Biochemist: The target is an Lrp/AsnC family transcriptional regulator from Actinomadura, possibly just one domain of it: MDGTDLAILAALVDDGRMTNAALAARVGIAESTCAYRVRALRDSGVITRITARLDLGVLGHPINAIIKVRLGSHSRDHVRTLYDRLVDVPGALTVLHVGGDDDFLLHVAVAGPQELRDLILEHVTVHPVVRQTETQLVFEVRDGRGVLTR

The starting minibinder has 69 residues: SKAEELKEKIERFLEKYKIYGKFLIELAEEWEKSGDEEYKKLLKELAKDFKSFIKREEKEIEELAKKLQ

Computed backbone of the complex, before any changes:
Amino acid sequence: MDGTDLAILAALVDDGRMTNAALAARVGIAESTCAYRVRALRDSGVITRITARLDLGVLGHPINAIIKVRLGSHSRDHVRTLYDRLVDVPGALTVLHVGGDDDFLLHVAVAGPQELRDLILEHVTVHPVVRQTETQLVFEVRDGRGVLTR
Amino acid sequence: SKAEELKEKIERFLEKYKIYGKFLIELAEEWEKSGDEEYKKLLKELAKDFKSFIKREEKEIEELAKKLQ
Repeated sequence: MDGTDLAILAALVDDGRMTNAALAARVGIAESTCAYRVRALRDSGVITRITARLDLGVLGHPINAIIKVRLGSHSRDHVRTLYDRLVDVPGALTVLHVGGDDDFLLHVAVAGPQELRDLILEHVTVHPVVRQTETQLVFEVRDGRGVLTR
Repeated sequence: SKAEELKEKIERFLEKYKIYGKFLIELAEEWEKSGDEEYKKLLKELAKDFKSFIKREEKEIEELAKKLQ
């Protein structure tokens, strides 16, 4: 991965809709070269996916929360199974497997209190390995600068 | 400008205050209606967070207001 590839990645992080023509102009390379490099970055898995960022409040899910999940006695298989289940929870935005006092942090967006309660009871505490949850409000979510120099 | 920064901060605070305040009111209403212990647990946890949010916002607004001088 060279400096040209890094410049392409930085541009795509800012605007995933940039055409190969626009990327090539910004980076200072031929369009065909840019197209090849973008293809290679996808094929290698450096670019995992390109997606849309949504306004969840407009979509009726304005309340963000972190559900802190602590497990009881468990095996590695129980942890792996729970992690797979947690990523499929309706309203789940991100699931983090963490160290420290908690095992998972689940970032969710919900419309109201009933949805938050049902999410916790039906999708998190339903699992016997879960010993405890603690919920914390998230008042704002912003993307960080990231790891690329721009 | 410093005045514009303060205005934007207050606007964002009022928006979040309305959204999360309404949520907590609804949460309390659900607990009162059902007696469900999960609503009670959530209300205790989230009311604490809301109090902390208000306290933090108040401090930040005060600090921004000082910069107008």

How does it sit?

Structural biologist: All structures and outcomes here are computed, and none has been measured. The binder is a pair of helices. Helix 1 sets Y20 and F23 against target I63 and its neighbors. Helix 2 crosses the target helix bearing L116, R117 and I120, then follows the strand from T133 to L137 toward F139.

Biochemist: The first variant has D36->S, E38->H and L42->M. Binder D36 forms a salt bridge with target R117, E38 touches R117 and L121, and L42 meets L116, R117, I120 and T135. Briefly, what happens to binding?

Structural biologist: It is predicted to suffer, and the binder has no reliable placement. Removing two acids beside the target's arginine may be costly, though L42->M could contribute. The start remains the working design.

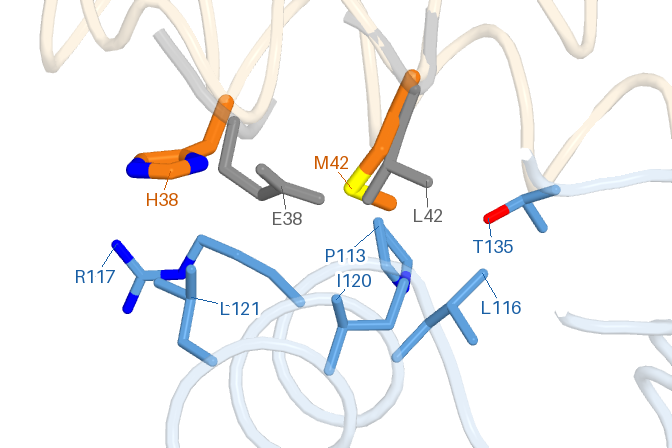
L42->M and E38->H near target L116, R117 and I120, with old side chains gray, new ones orange and target residues blue. The close-ups each come from a single predicted structure, whose polar contacts are dashed; the text counts only contacts that most of the models share.

Biochemist: Do L46->N and F53->W raise, lower or preserve binding? L46 lies along target T135, Q136 and L137, and F53 against F139.

Structural biologist: They raise it in the prediction, and both enter the working design. N46 touches only L137, while W53 stays on F139, joined by binder F50. Y20 gains a hydrogen bond to the target N64 backbone, though K16 loses its salt bridge to target E140. The larger ring may cover F139 better, but neither substitution is isolated.

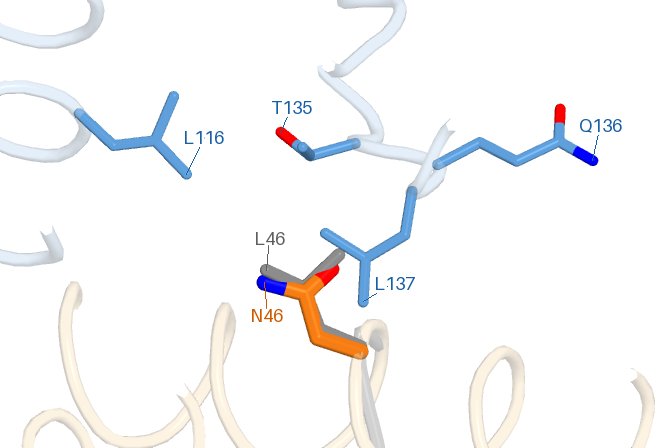
L46->N beside target T135, Q136 and L137.

Biochemist: If we make K16->L, Y39->W, F50->L and W53->F, do we lose affinity? K16 grazes target F139, F50 and W53 rest against it, and Y39 meets P113, Q114 and R117.

Structural biologist: Yes, predicted affinity falls. The new residues reach the same partners, but binder D36, K41 and L42 lose contacts. Smaller side chains at 50 and 53, or extra bulk at 39, may unsettle helix 2.

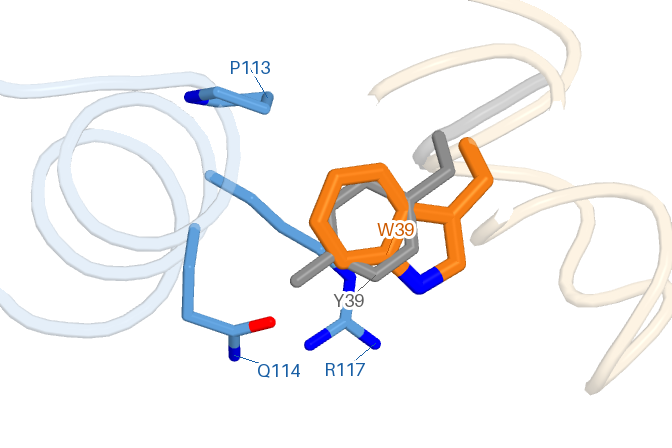
Y39->W beside target P113, Q114 and R117.

Biochemist: Suppose the working design acquires F23->R, E45->R and F50->Y. F23 touches target I63, G112, P113 and L137, E45 hydrogen-bonds to the T135 backbone, and F50 meets F139. Which way would binding move?

Structural biologist: Far downward, most likely, with no dependable pose. Pushing a charge into the nonpolar patch around position 23 is one plausible cause.

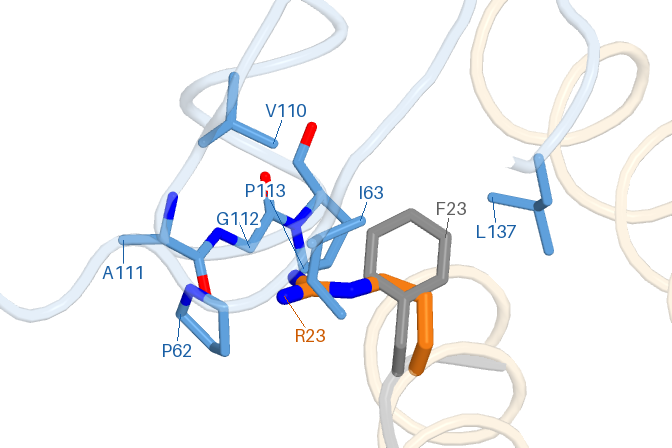
F23->R near target I63, P113 and L137, with the variant laid onto the earlier design's pose.

Biochemist: What about E30->F with E38->D? E30 hydrogen-bonds to target Q114, and E38 lies against R117 and L121.

Structural biologist: Modelled binding is impaired. F30 touches P113 and Q114 but cannot keep the hydrogen bond. D38 adds a salt bridge to R117, while binder K41 loses its bond to target T133. The new ion pair apparently doesn't cover the losses.

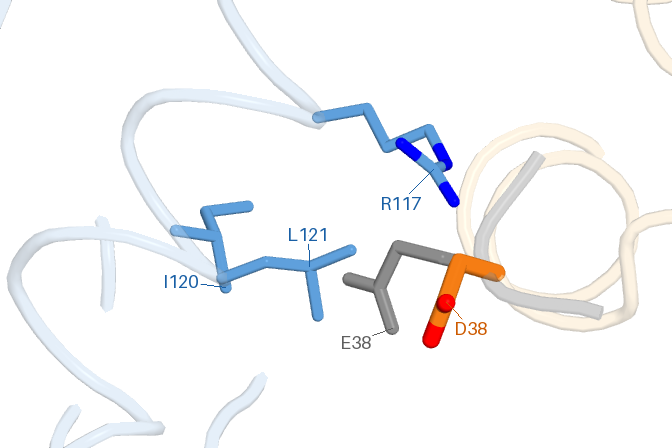
E38->D beside target R117, I120 and L121.

Biochemist: Do I19->T, E38->F and K66->R raise, lower or preserve binding? I19 brushes target P62 and I63, E38 meets R117 and L121, and K66 has no lasting contact.

Structural biologist: They lower it, by prediction. T19 touches P62, R66 stays free, and F38 reaches L116, R117 and I120. Binder K41 and E45 lose hydrogen bonds to the target strand, suggesting that helix 2 shifts.

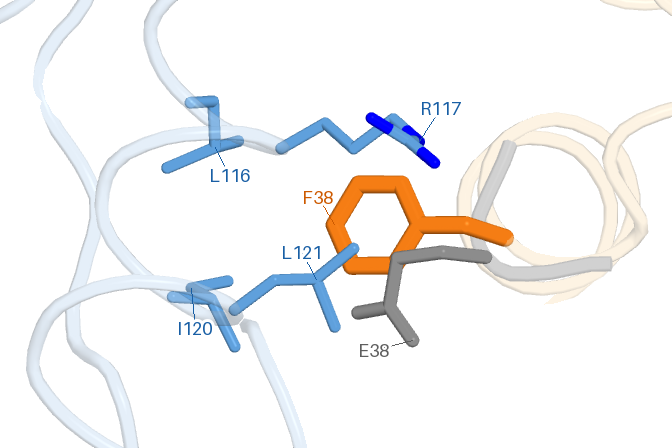
E38->F near target L116, R117 and I120.

Biochemist: If E38->F alone replaces that glutamate beside target R117 and L121, do we lose affinity?

Structural biologist: Yes, computed affinity drops. F38 meets R117 and I120, but binder K41 again loses its bond to target T133, and D49 leaves Q136. In this background, the ring seems not to repay the lost acid and strand contacts.

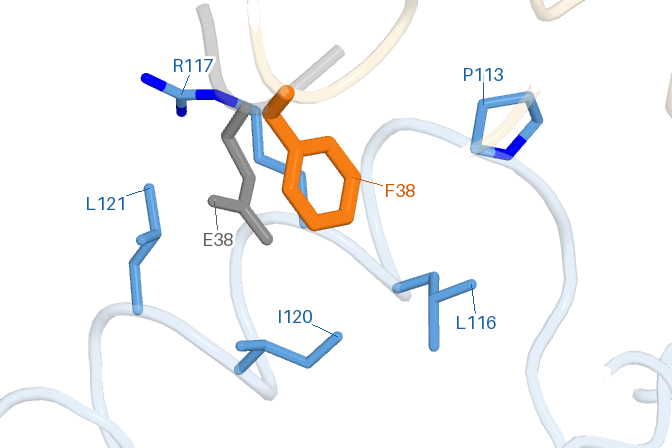
E38->F alone, near target R117, I120 and L121.

Biochemist: D49 touches target Q136 and F139 and hydrogen-bonds to the L137 backbone. Where would D49->P move binding?

Structural biologist: Upward, most likely, so it joins the working design. P49 only skims F139, but binder N46 now hydrogen-bonds to the backbone of both T135 and L137, and Y20 to that of target P62. Proline usually strains a helix. Here, removing the aspartate may let the asparagine's amide take over the strand edge.

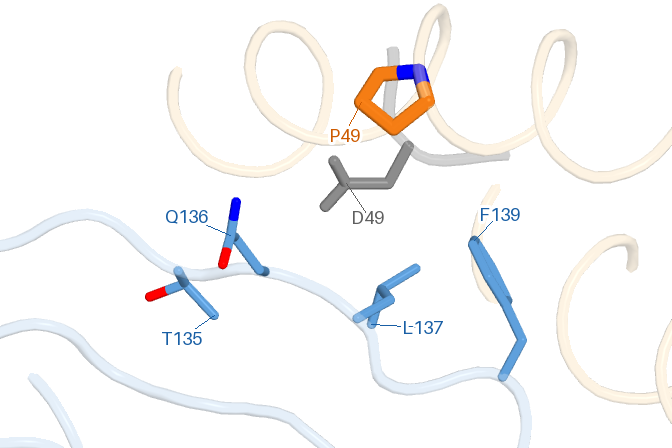
D49->P beside target Q136, L137 and F139.

Biochemist: Briefly, R12->S with L27->T? R12 forms a salt bridge with target E140, and L27 rests against P113.

Structural biologist: No appreciable effect is predicted, so neither is kept. S12 loses contact and T27 just brushes P113. Both original contacts look dispensable.

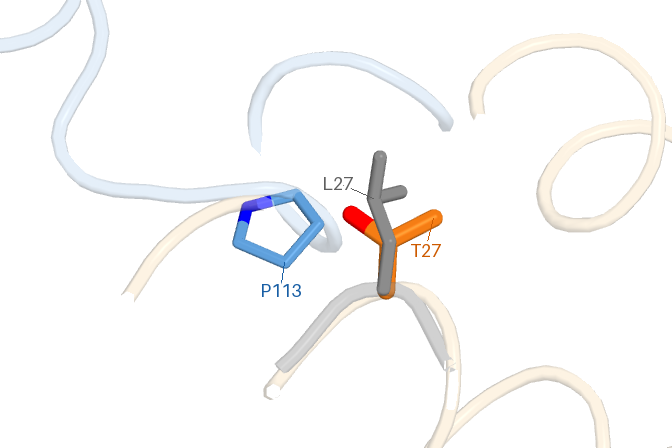
L27->T beside target P113.

Biochemist: Do E5->A, K16->N, F23->L and E38->F raise, lower or preserve binding? E5 has no partner, K16 grazes target F139, F23 meets I63, G112, P113, L116 and L137, and E38 touches R117 and L121.

Structural biologist: They raise predicted binding, and all four carry forward. N16 lies against F139 and hydrogen-bonds to its backbone, L23 keeps I63, P113 and L137, and F38 covers R117, I120 and L121. A5 stays free. Since E38->F alone hurt earlier, it may suit the altered background or merely be offset by its companions.

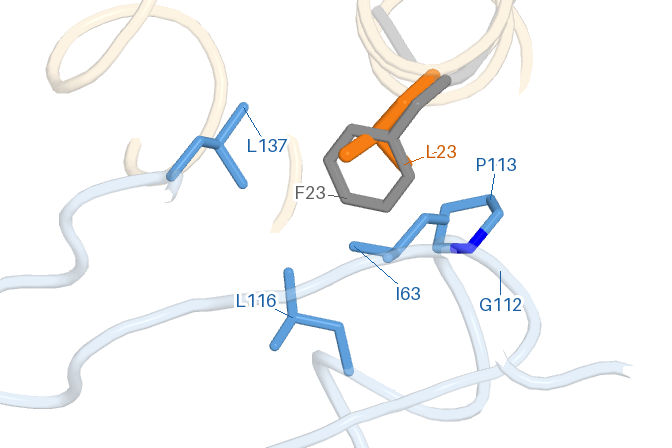
F23->L among target I63, P113, L116 and L137.

Biochemist: If we make L42->K, N46->H and E57->D, do we lose affinity? L42 touches target L116 and T135, N46 bonds to the T135 and L137 backbone, and E57 sits near the like-charged E140.

Structural biologist: Yes, a large loss is predicted. K42 hydrogen-bonds to T135 but leaves L116, H46 touches the strand without the backbone bonds, and D57 makes no contact. Losing both a nonpolar contact and the amide's bonds probably outweighs any relief from repulsion.

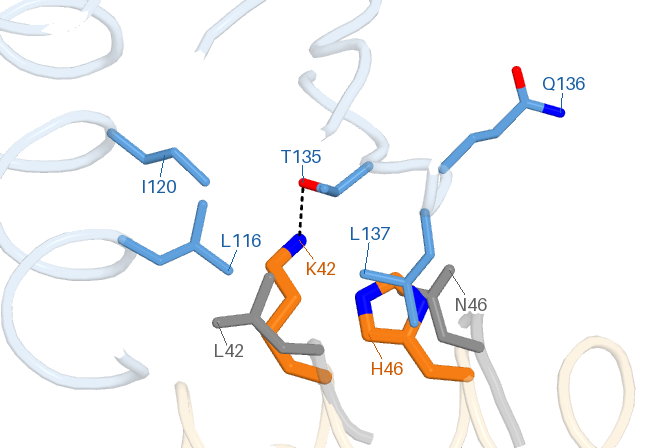
N46->H and L42->K near target L116, T135 and L137.

Biochemist: Imagine Y20->F, L23->Q, N46->L and W53->V. Y20 bonds to the backbone of target N64 and V138, L23 meets I63, P113 and L137, N46 holds the strand, and W53 covers F139. Which direction?

Structural biologist: Steeply downward in the prediction, with no credible placement. The hydroxyl and amide that bond to the backbone vanish, and nonpolar cover shrinks, so several causes are possible.

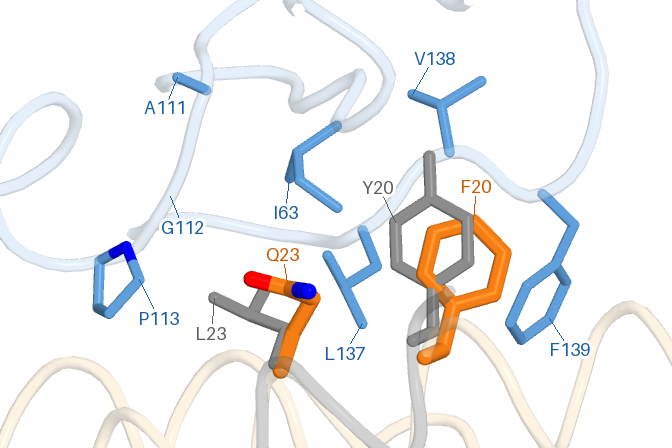
Y20->F and L23->Q near target I63, L137 and V138.

Biochemist: And D36->F with N46->F? D36 pairs with target R117, and N46 bonds to the T135 and L137 backbone.

Structural biologist: Modelled binding is badly impaired. F36 touches R117 and L121, and F46 spreads over L116, T135, Q136 and L137, while helix 1 sheds contacts. Broader nonpolar contact seems a poor exchange for the salt bridge and hydrogen bonds.

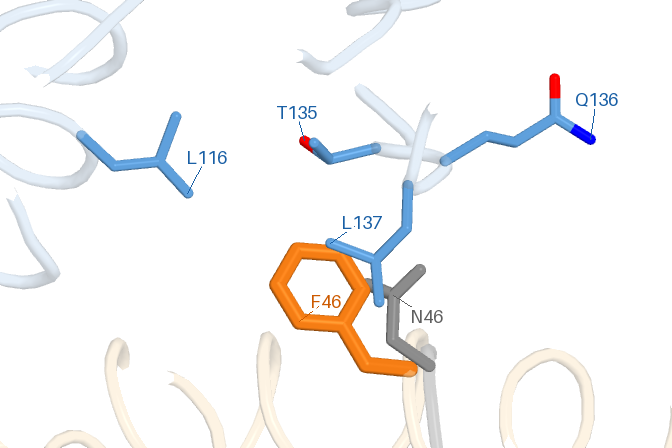
N46->F beside target L116, T135, Q136 and L137.

Biochemist: Do R12->Y, I19->V, L23->P and N46->T raise, lower or preserve binding? R12 skims target E140, I19 touches P62, L23 sits against I63, P113 and L137, and N46 bonds to the strand.

Structural biologist: They lower it greatly, by prediction, and the pose is uncertain. Proline may distort helix 1, and threonine may be too short to bridge the strand as asparagine does.

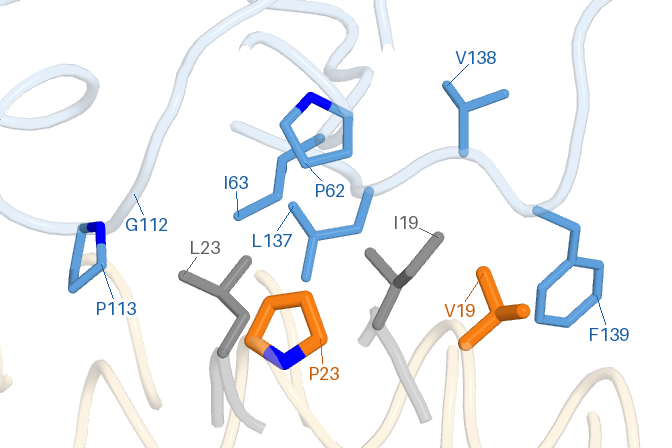
L23->P and I19->V near target P62, I63 and P113.

Biochemist: A47 has no stable target contact. If we make A47->V, do we lose affinity?

Structural biologist: No, predicted affinity holds about level, and the substitution isn't adopted. V47 also stays clear of the target, which probably explains it.

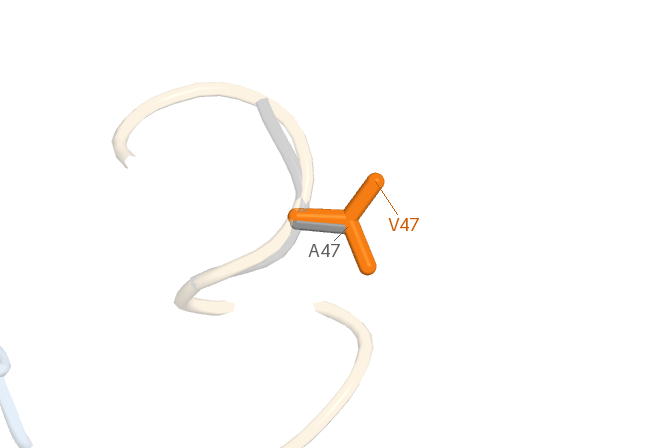
A47->V, with no target residue close enough to draw.

Biochemist: Which way would binding move with E15->K, L27->T and L64->M? Binder E15 and L64 have no lasting partners, and L27 touches target P113.

Structural biologist: Upward, most likely, and all three enter the working design. K15 just reaches target D55, T27 skims P113, and M64 stays free. Binder L23 gains target G112, and F38 trades L121 for L116. Attraction to D55 might help, but these small changes don't clearly explain the gain.

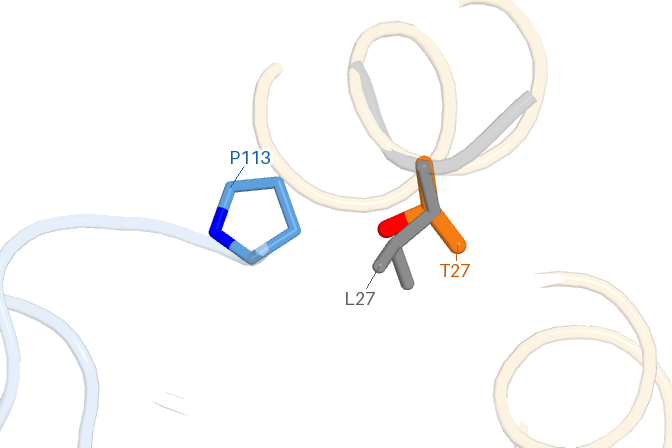
L27->T next to target P113.

Biochemist: E57 lies near target E140, another acid. Briefly, E57->T and binding?

Structural biologist: Essentially no predicted effect, so E57 stays. T57 makes no contact, and the repulsion it removes was presumably weak.

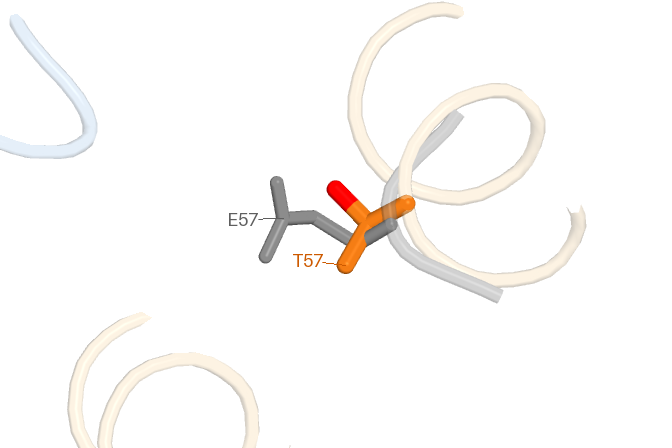
E57->T, with no target residue near enough to show.

Biochemist: Do E26->Q, Y39->L and F50->E raise, lower or preserve binding? E26 touches target P113, Y39 meets P113 and R117, and F50 rests against F139.

Structural biologist: They lower predicted binding sharply, leaving no trustworthy pose. Two aromatic contacts go at once, and an acid beside F139 probably fits poorly.

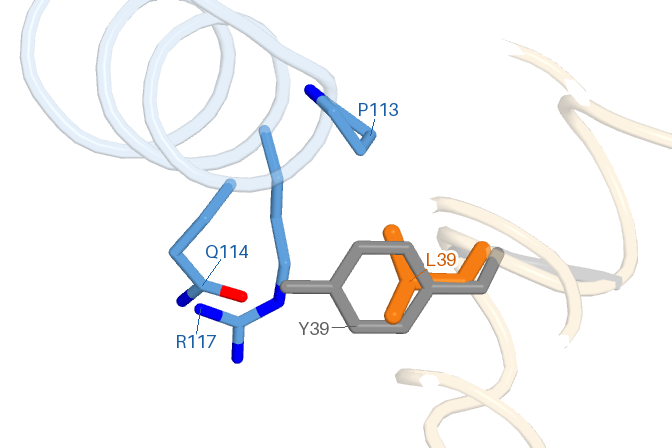
Y39->L near target P113, Q114 and R117.

Biochemist: Which design is best overall?

Structural biologist: The working design completed by E15->K, L27->T and L64->M. It has a confidently modelled interface and is predicted to bind far better than the start: SKAEALKEKIERFLKNYKIYGKLLIETAEEWEKSGDEFYKKLLKENAKPFKSWIKREEKEIEEMAKKLQ

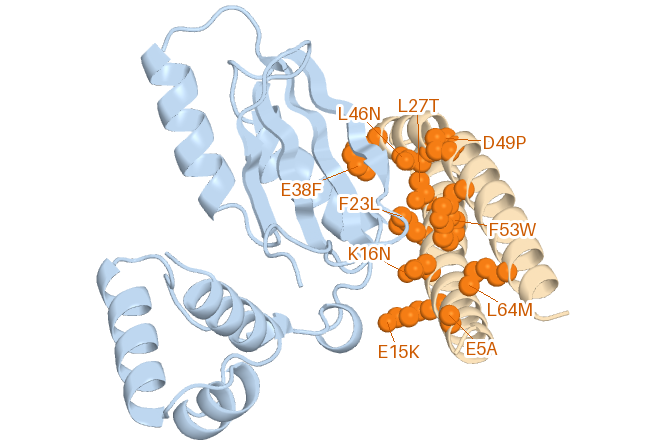
The whole final complex, with the target pale blue, the binder pale orange and side chains that differ from the start as orange spheres.

Biochemist: So what does this target want from a binder?

Structural biologist: The predictions favor hydrogen bonds to its exposed backbone, flanked by nonpolar contacts. Binder Y20 bonds to target N64 and V138, N16 to F139, N46 to T135 and L137, and K41 and E45 to T133 and T135. Proline at 49 is the one isolated improvement, perhaps because it helps N46.

Around these, they favor leucines at 23 and 42, aromatics at 50 and 53 against target F139, and Y39 and an acid at 36 beside R117. Phenylalanine at 38 succeeds only in company, while 12, 47 and 57 tolerate the changes seen.

They argue against replacing N46, putting polar residues or proline at 23, placing charges at 42 or 50, and removing the acid at 36. Those warnings come from combined substitutions, so each position's share remains uncertain.